Minibinder design against a Pseudomonas DUF2384 domain-containing protein

Target sequence: MDAVDLPRMSVPALMEYLRAADGVSVSLERYLQVFAMHPETLAARAGVTCRELSHTPESAPVQAFIRDALRVVLMLAESGSSLDRVIFCFRNEPLPAFDYRTAEELVSAGKTDHVLQFIESWLAGAQG

Starting binder: MSRRRRRRRERREAMRFLRELHEIFFELFQELRRRGGIEDVRALFDAYRRAARAIIKAIKSASAEEVGREAREALEELKRLLRELLR

The two are predicted to dock like this:
Amino acid sequence: MDAVDLPRMSVPALMEYLRAADGVSVSLERYLQVFAMHPETLAARAGVTCRELSHTPESAPVQAFIRDALRVVLMLAESGSSLDRVIFCFRNEPLPAFDYRTAEELVSAGKTDHVLQFIESWLAGAQG
Amino acid sequence: MSRRRRRRRERREAMRFLRELHEIFFELFQELRRRGGIEDVRALFDAYRRAARAIIKAIKSASAEEVGREAREALEELKRLLRELLR
């Protein structure tokens, strides 16, 4: 059994688990594990080569993608869904409003703010 | 039934199929993660994305019969992959 129990994990516990040893960056290894992501896919999403990813995981483009992905995941978690469902949806749910692209694809395309606004509106309607 | 009304019904049915597929894959994701198979989870995500793309392409091509056929073919491919992953 892995140390990460997503179905029962809290948001603060996830963020602490993802913190790199430098206390500032997000751990690439732990992000890849939690999101069940191939390193090659993350490199493509962040717009870097696999070599760049391997040598400099704390680089600005890598960290920007990861931080934006986490911003979306954290807002989705406000729905009350468990983190395993939130992460599954982030990576895999096609969004009809965005031509059936996933939230992950939209973050990669630099459309994080559009996704966040969409989720915020959706949460406001669901909570009203 | 008008062509617009028929097309809306077909799209709704295809979207319902996508939601059902999503729930099946989420249940499999939970099982594979519990078993500790990270590579199996990655393979599941790749298979799901391929199947979802095929169904979405069928939705955009606008034929009820074509949508159903492409969706069933994608489902059969997924079943084959799932049998391999869960052995």
């Amino acid at each position: 059994m892995d140390a990460v129990d997503l179905p029962r994990m809290s948001v603060p516990a996830l963020m602490e688990y993802l913190r790199a040893a430098d206390g500032v960056s997000v751990s690439l290894e732990r992000y890849l594990q939690v999101f069940a992501m191939h390193p090659e896919t993350l490199a493509a999403r962040a717009g870097v080569t696999c070599r760049e990813l391997s040598h400099t995981p704390e680089s600005a483009p890598v960290q920007a993608f990861i931080r934006d992905a986490l911003r979306v995941v954290l807002m989705l978690a406000e729905s009350g869904s468990s983190l395993d469902r939130v992460i599954f949806c982030f990576r895999n749910e096609p969004l009809p409003a965005f031509d059936y692209r996933t939230a992950e694809e939209l973050v990669s395309a630099g459309k994080t703010d559009h996704v966040l606004q969409f989720i915020e509106s959706w949460l406001a309607g669901a909570q009203g | 039934m008008s062509r617009r009304r028929r097309r809306r019904r077909e799209r709704r049915e295809a979207m319902r199929f996508l939601r059902e597929l999503h729930e099946i894959f989420f249940e499999l994701f939970q099982e594979l993660r519990r078993r500790g198979g990270i590579e199996d989870v990655r393979a599941l995500f790749d298979a799901y994305r391929r199947a979802a793309r095929a169904i979405i392409k069928a939705i955009k091509s606008a034929s009820a019969e074509e949508v159903g056929r492409e969706a069933r073919e994608a489902l059969e491919e997924l079943k084959r992959l799932l049998r391999e992953l869960l052995r």

All structures and outcomes here are computed predictions of the binding interface, not measurements.

Trial 1. The binder changes from M to E at position 15 and Y to F at position 48, and predicted binding is improved. Where M15 lay against target Y100, E15 hydrogen-bonds to it, a plausible source of the gain. F48, like the tyrosine before it, rests on target N92. Both mutations are carried forward.

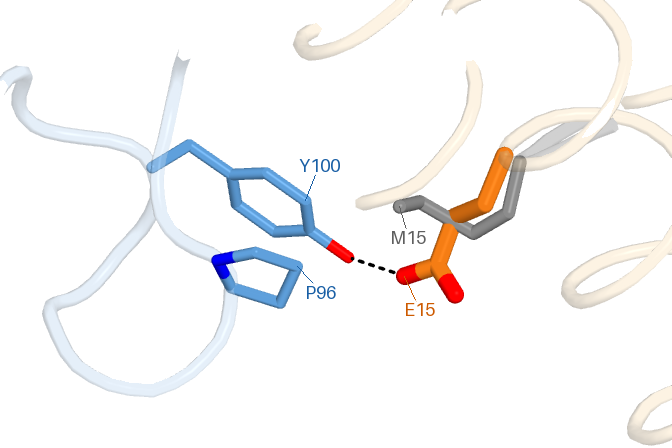
M to E at binder position 15 near target P96 and Y100, with the old side chain gray, the new one orange and target residues blue. The close-ups each come from a single predicted structure, whose polar contacts are dashed; the text follows the consensus of the predictions, so the two can differ.

Trial 2. With F to M at position 45 and I to V at position 59, predicted binding is essentially unchanged. Binder F45 spans target A36, F88, R91 and N92, whereas methionine keeps only R91, and the shorter V59 leaves target Y100. The contacts do not explain why these losses cost so little. Neither mutation is kept.

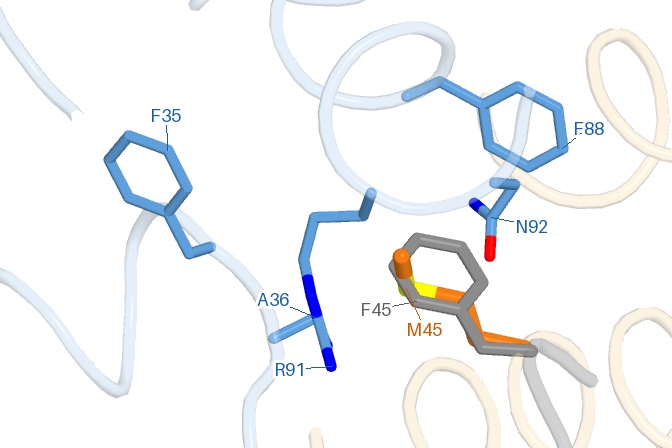
F to M at binder position 45, with target A36, F88, R91 and N92.

Trial 3. Mutating L to R at position 18 and H to I at position 22 makes predicted affinity much lower. Binder L18 had touched target P94, and H22 target F88 and E93. The mutant cannot be placed reliably on the target, so its contacts offer no explanation. Both mutations are dropped.

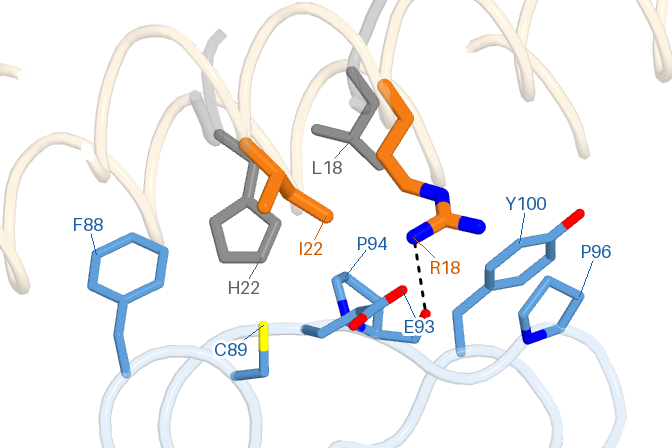
L to R at binder position 18 and H to I at position 22, with target F88, E93 and P94.

Trial 4. On its own, H to L at position 22 scores above the best design so far. Leucine gives up histidine's hydrogen bond to target E93 but still lies against F88 and E93, and adds N92. Nonpolar packing beside the F88 ring seems worth more than that bond. Binder L22 stays.

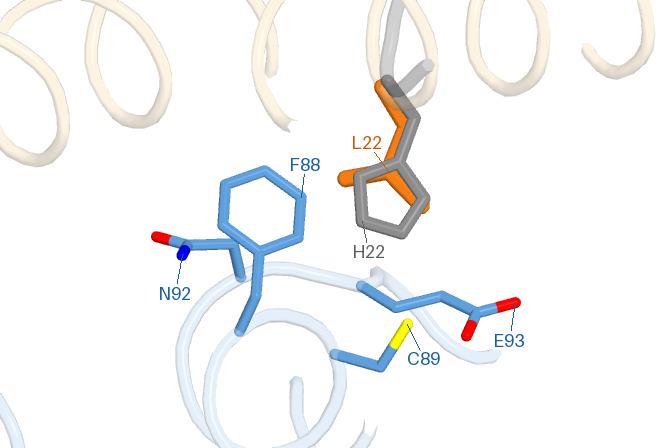
H to L at binder position 22, with target F88, N92 and E93.

Trial 5. After F to Y at position 45 and D to L at position 46, computed binding goes down sharply. Binder Y45 retains only target N92, and L46 cannot replace aspartate's hydrogen bond to target H38. The added hydroxyl may fit this partly nonpolar patch poorly, or the lost bond may matter more. The pair is discarded.

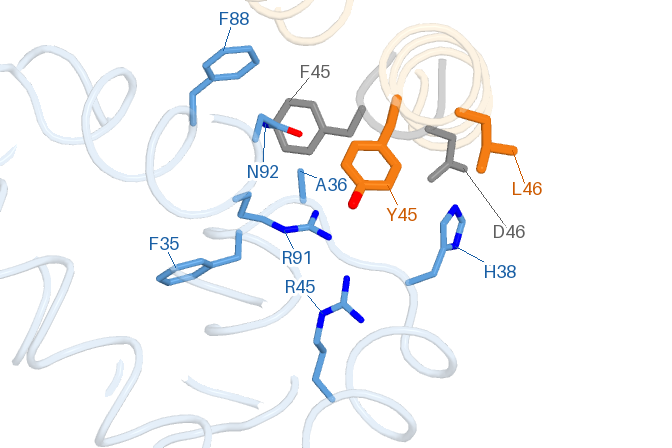
F to Y at binder position 45 and D to L at position 46, with target A36, H38, F88 and N92.

Trial 6. The mutations are Q to E at position 30 and R to F at position 42, and predicted binding is greatly reduced. Binder E30 replaces a hydrogen bond to target D84 with a probably repulsive pairing of negative charges. F42 covers target A36, M37 and H38 as arginine did, but cannot bond to the M37 backbone. Neither is retained.

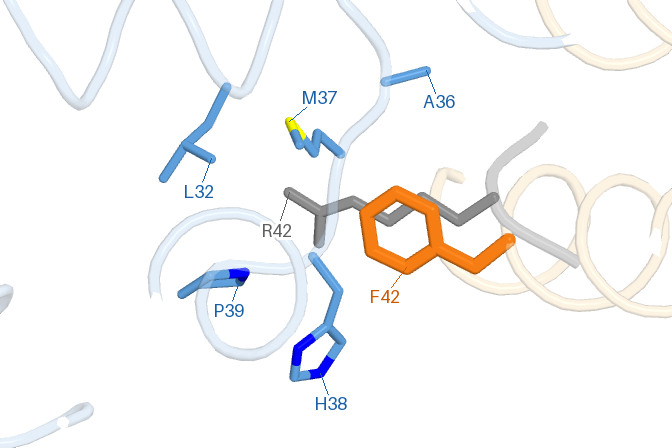
R to F at binder position 42, with target A36, M37 and H38.

Trial 7. Combining A to G at position 14, F to R at position 17 and R to M at position 42 gives higher predicted affinity. Positions 14 and 17 have no lasting target contact. Binder M42 keeps target A36 and H38 but loses M37, while binder L18 settles on target P94. These contacts leave the gain largely unexplained. All three mutations go forward.

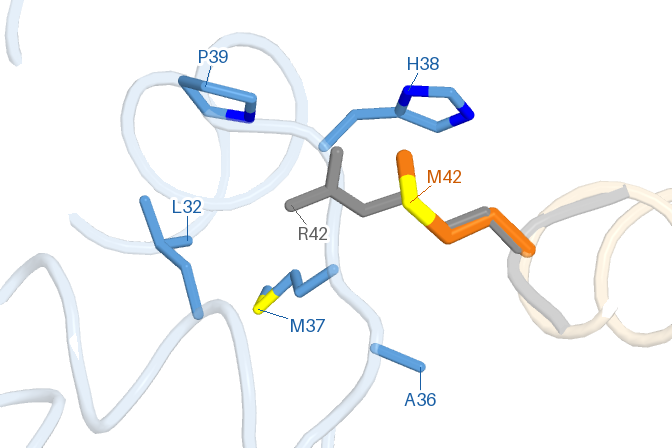
R to M at binder position 42, with target A36, M37 and H38.

Trial 8. With R to Q at position 49 and L to G at position 78, computed binding goes up. Binder R49 sat near the similarly positive target R91. Neutral Q49 instead hydrogen-bonds to the R91 backbone and to N92, which probably helps. Position 78 lies off the interface, and binder R11 gains a bond to target Y100. Both mutations are adopted.

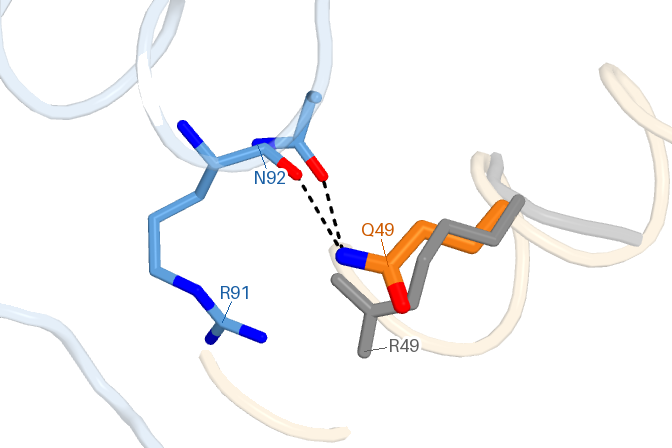
R to Q at binder position 49, with target R91 and N92.

Trial 9. A design with F to Y at position 26, M to R at position 42 and A to I at position 71 scores above the best design so far. Binder Y26 preserves the ring's packing on target D84, R85 and F88, and its hydroxyl bonds to D84 as binder Q30 stops doing so. R42 regains the target M37 backbone, while I71 makes no lasting target contact. Either new bond could contribute, and all three mutations are kept.

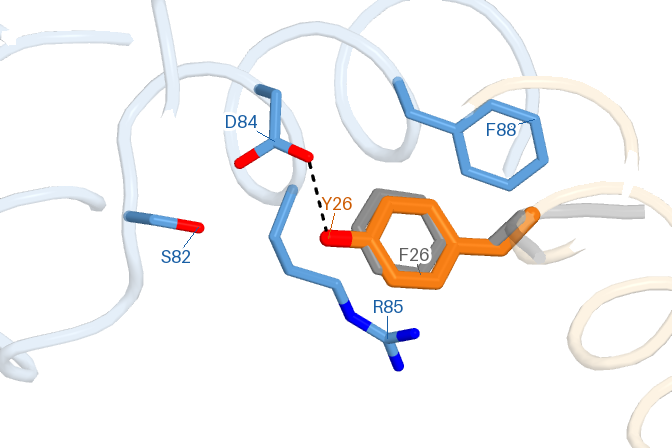
F to Y at binder position 26, with target D84, R85 and F88.

Trial 10. Changing Y to Q at position 26 and R to Q at position 33 lowers predicted affinity. Binder Q26 bonds to target R85 and touches F88 but leaves D84, and the salt bridge from binder E23 to R85 disappears. Q33 trades packing on target M1 and L6 for P7 and an L6 backbone bond. The new bonds apparently cannot offset these losses, and the pair is dropped.

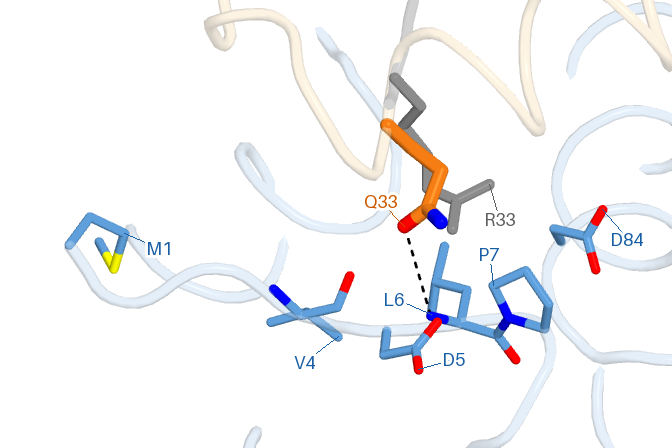
R to Q at binder position 33, with target M1, L6 and P7.

Trial 11. With F to H at position 45 and Q to L at position 49, predicted binding is strongly reduced. Binder H45 hydrogen-bonds to target R91 and N92 but abandons A36 and F88. L49 only grazes R91 and N92, losing glutamine's bonds. Swapping the polar and nonpolar roles of these neighbours seems a poor match here, and neither mutation stays.

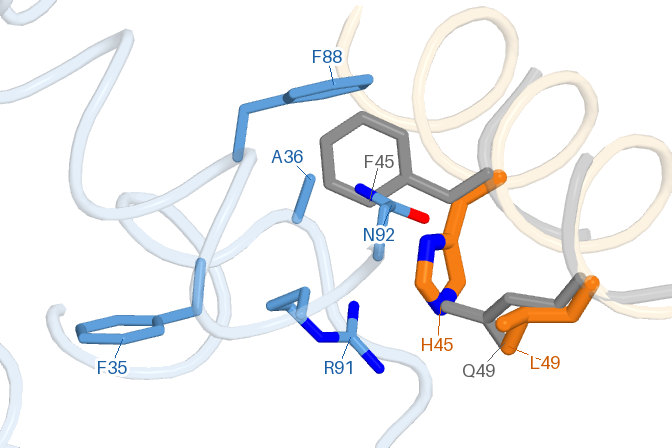
F to H at binder position 45 and Q to L at position 49, with target A36, F88, R91 and N92.

Trial 12. For E to A at position 15 and L to F at position 22, predicted binding is about unchanged. Binder A15 loses target P96 and the bond to Y100, while the larger F22 keeps leucine's partners and adds target C89. A loss and a gain may cancel, or both may be minor. The binder retains E15 and L22.

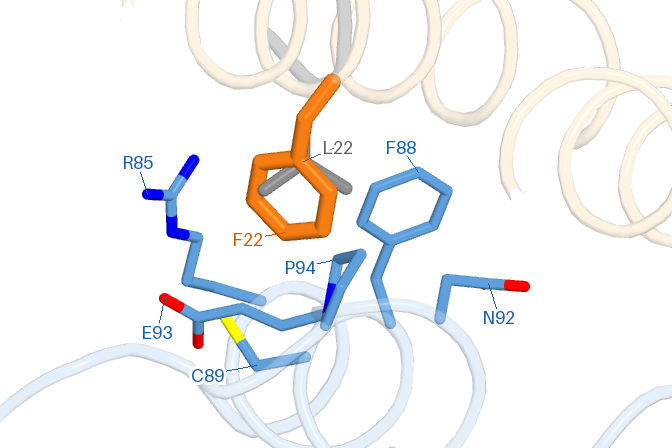
L to F at binder position 22, with target F88, C89, N92 and E93.

Trial 13. Together, Y to F at position 26, V to L at position 41 and I to T at position 59 send computed binding far down. Binder F26 loses the bond to target D84, though binder Q30 resumes its own. L41 keeps target A36 but loses M1, and T59 gives up a marginal contact with target Y100. These modest changes do not explain so large a fall. None is kept.

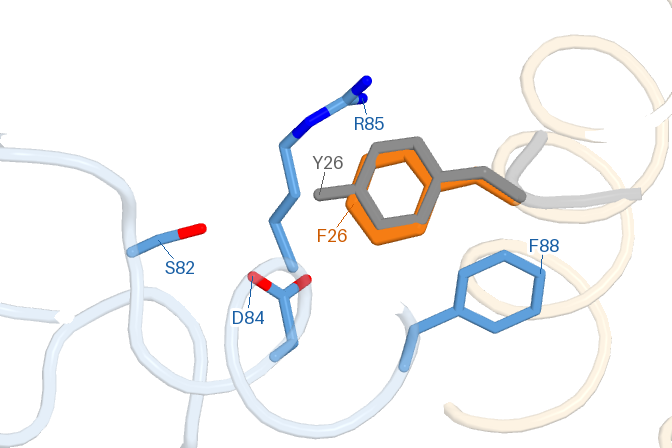
Y to F at binder position 26, with target D84, R85 and F88.

Trial 14. The combination of F to L at position 25, Q to Y at position 49 and A to K at position 52 scores far below the best design so far. Binder L25 and K52 make fuller contact with target F88 and P94, respectively. Y49, however, merely brushes target E105, forfeiting the bonds to R91 and N92. That loss, shared with trial 11, is a plausible cause. All three are discarded.

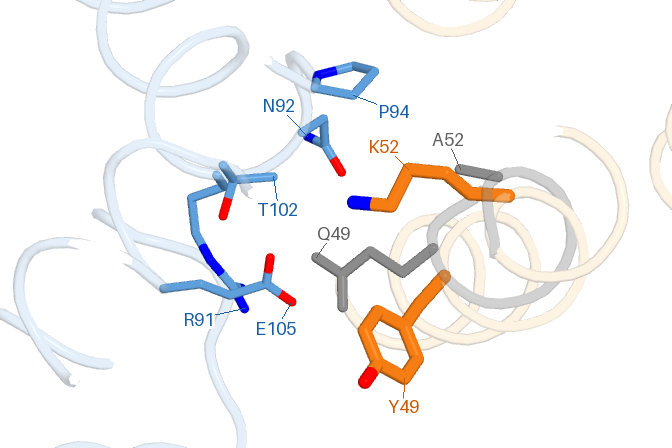
Q to Y at binder position 49 and A to K at position 52, with target R91, N92, P94 and E105.

Trial 15. With Q to I at position 30, R to S at position 42 and I to Y at position 56, predicted affinity is much lower. Binder I30 puts a nonpolar group against charged target D84. S42 bonds to target H38 but loses A36 and the M37 backbone bond, and Y56 adds target P96. Binder D46 and Q49 lose their bonds to target H38 and N92, suggesting wider disruption along their helix. The mutations are not retained.

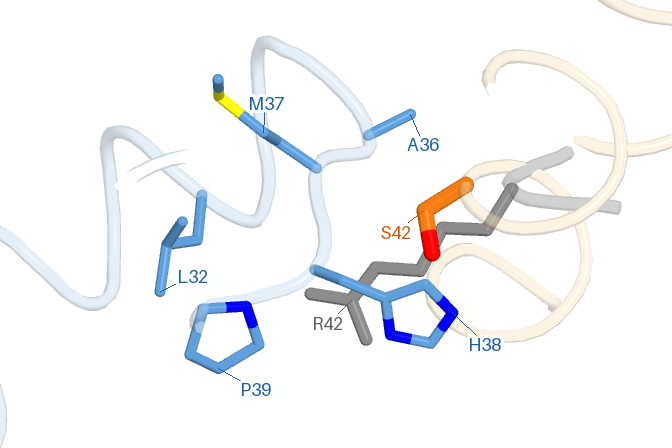
R to S at binder position 42, with target A36, M37 and H38.

Trial 16. When the binder changes from F to I at position 25 and V to L at position 41, computed binding goes down. Binder I25 sits closer against target F88, but L41 loses target M1 and hardly reaches A36. Together with trial 13, this suggests valine fits better, although leucine is never tested alone. Both mutations are dropped.

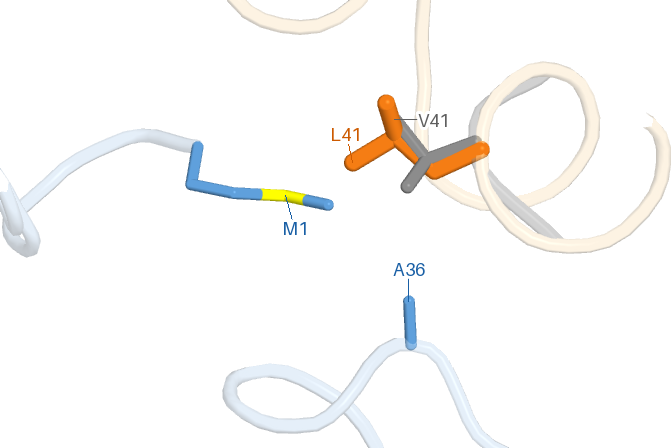
V to L at binder position 41, with target M1 and A36.

The best design overall comes from trial 9. It scores far above the starting binder, with a confidently predicted interface.

Final binder: MSRRRRRRRERREGERRLRELLEIFYELFQELRRRGGIEDVRALFDAFQRAARAIIKAIKSASAEEVGREIREALEEGKRLLRELLR

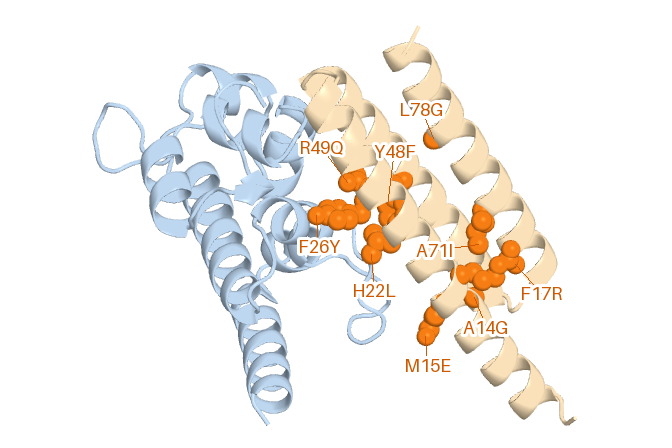
The final complex, with the target pale blue, the binder pale orange and side chains that differ from the start as orange spheres.

The predictions favor nonpolar packing around target F88, bordered by hydrogen bonds. Binder L22, Y26, F29 and F45 cover F88. Leucine in place of histidine at position 22 is the only gain isolated to one mutation, so other preferences are less certain. Position 26 appears to suit a ring that also bonds to target D84, and position 45 phenylalanine, with methionine tolerated. Position 49 suits a neutral amide that bonds to target R91 and N92.

On one flank, the predictions favor compact binder V41 and a long side chain at position 42, arginine or methionine, against target A36, with binder D46 bonding to target H38. On the other, binder R11, E15, I56 and K60 surround target Y100, and binder L18 rests on target P94.

They argue against like charges facing target D84 or R91, tyrosine or histidine at binder position 45, leucine at position 41, and replacements that break the hydrogen bonds of binder D46 or Q49.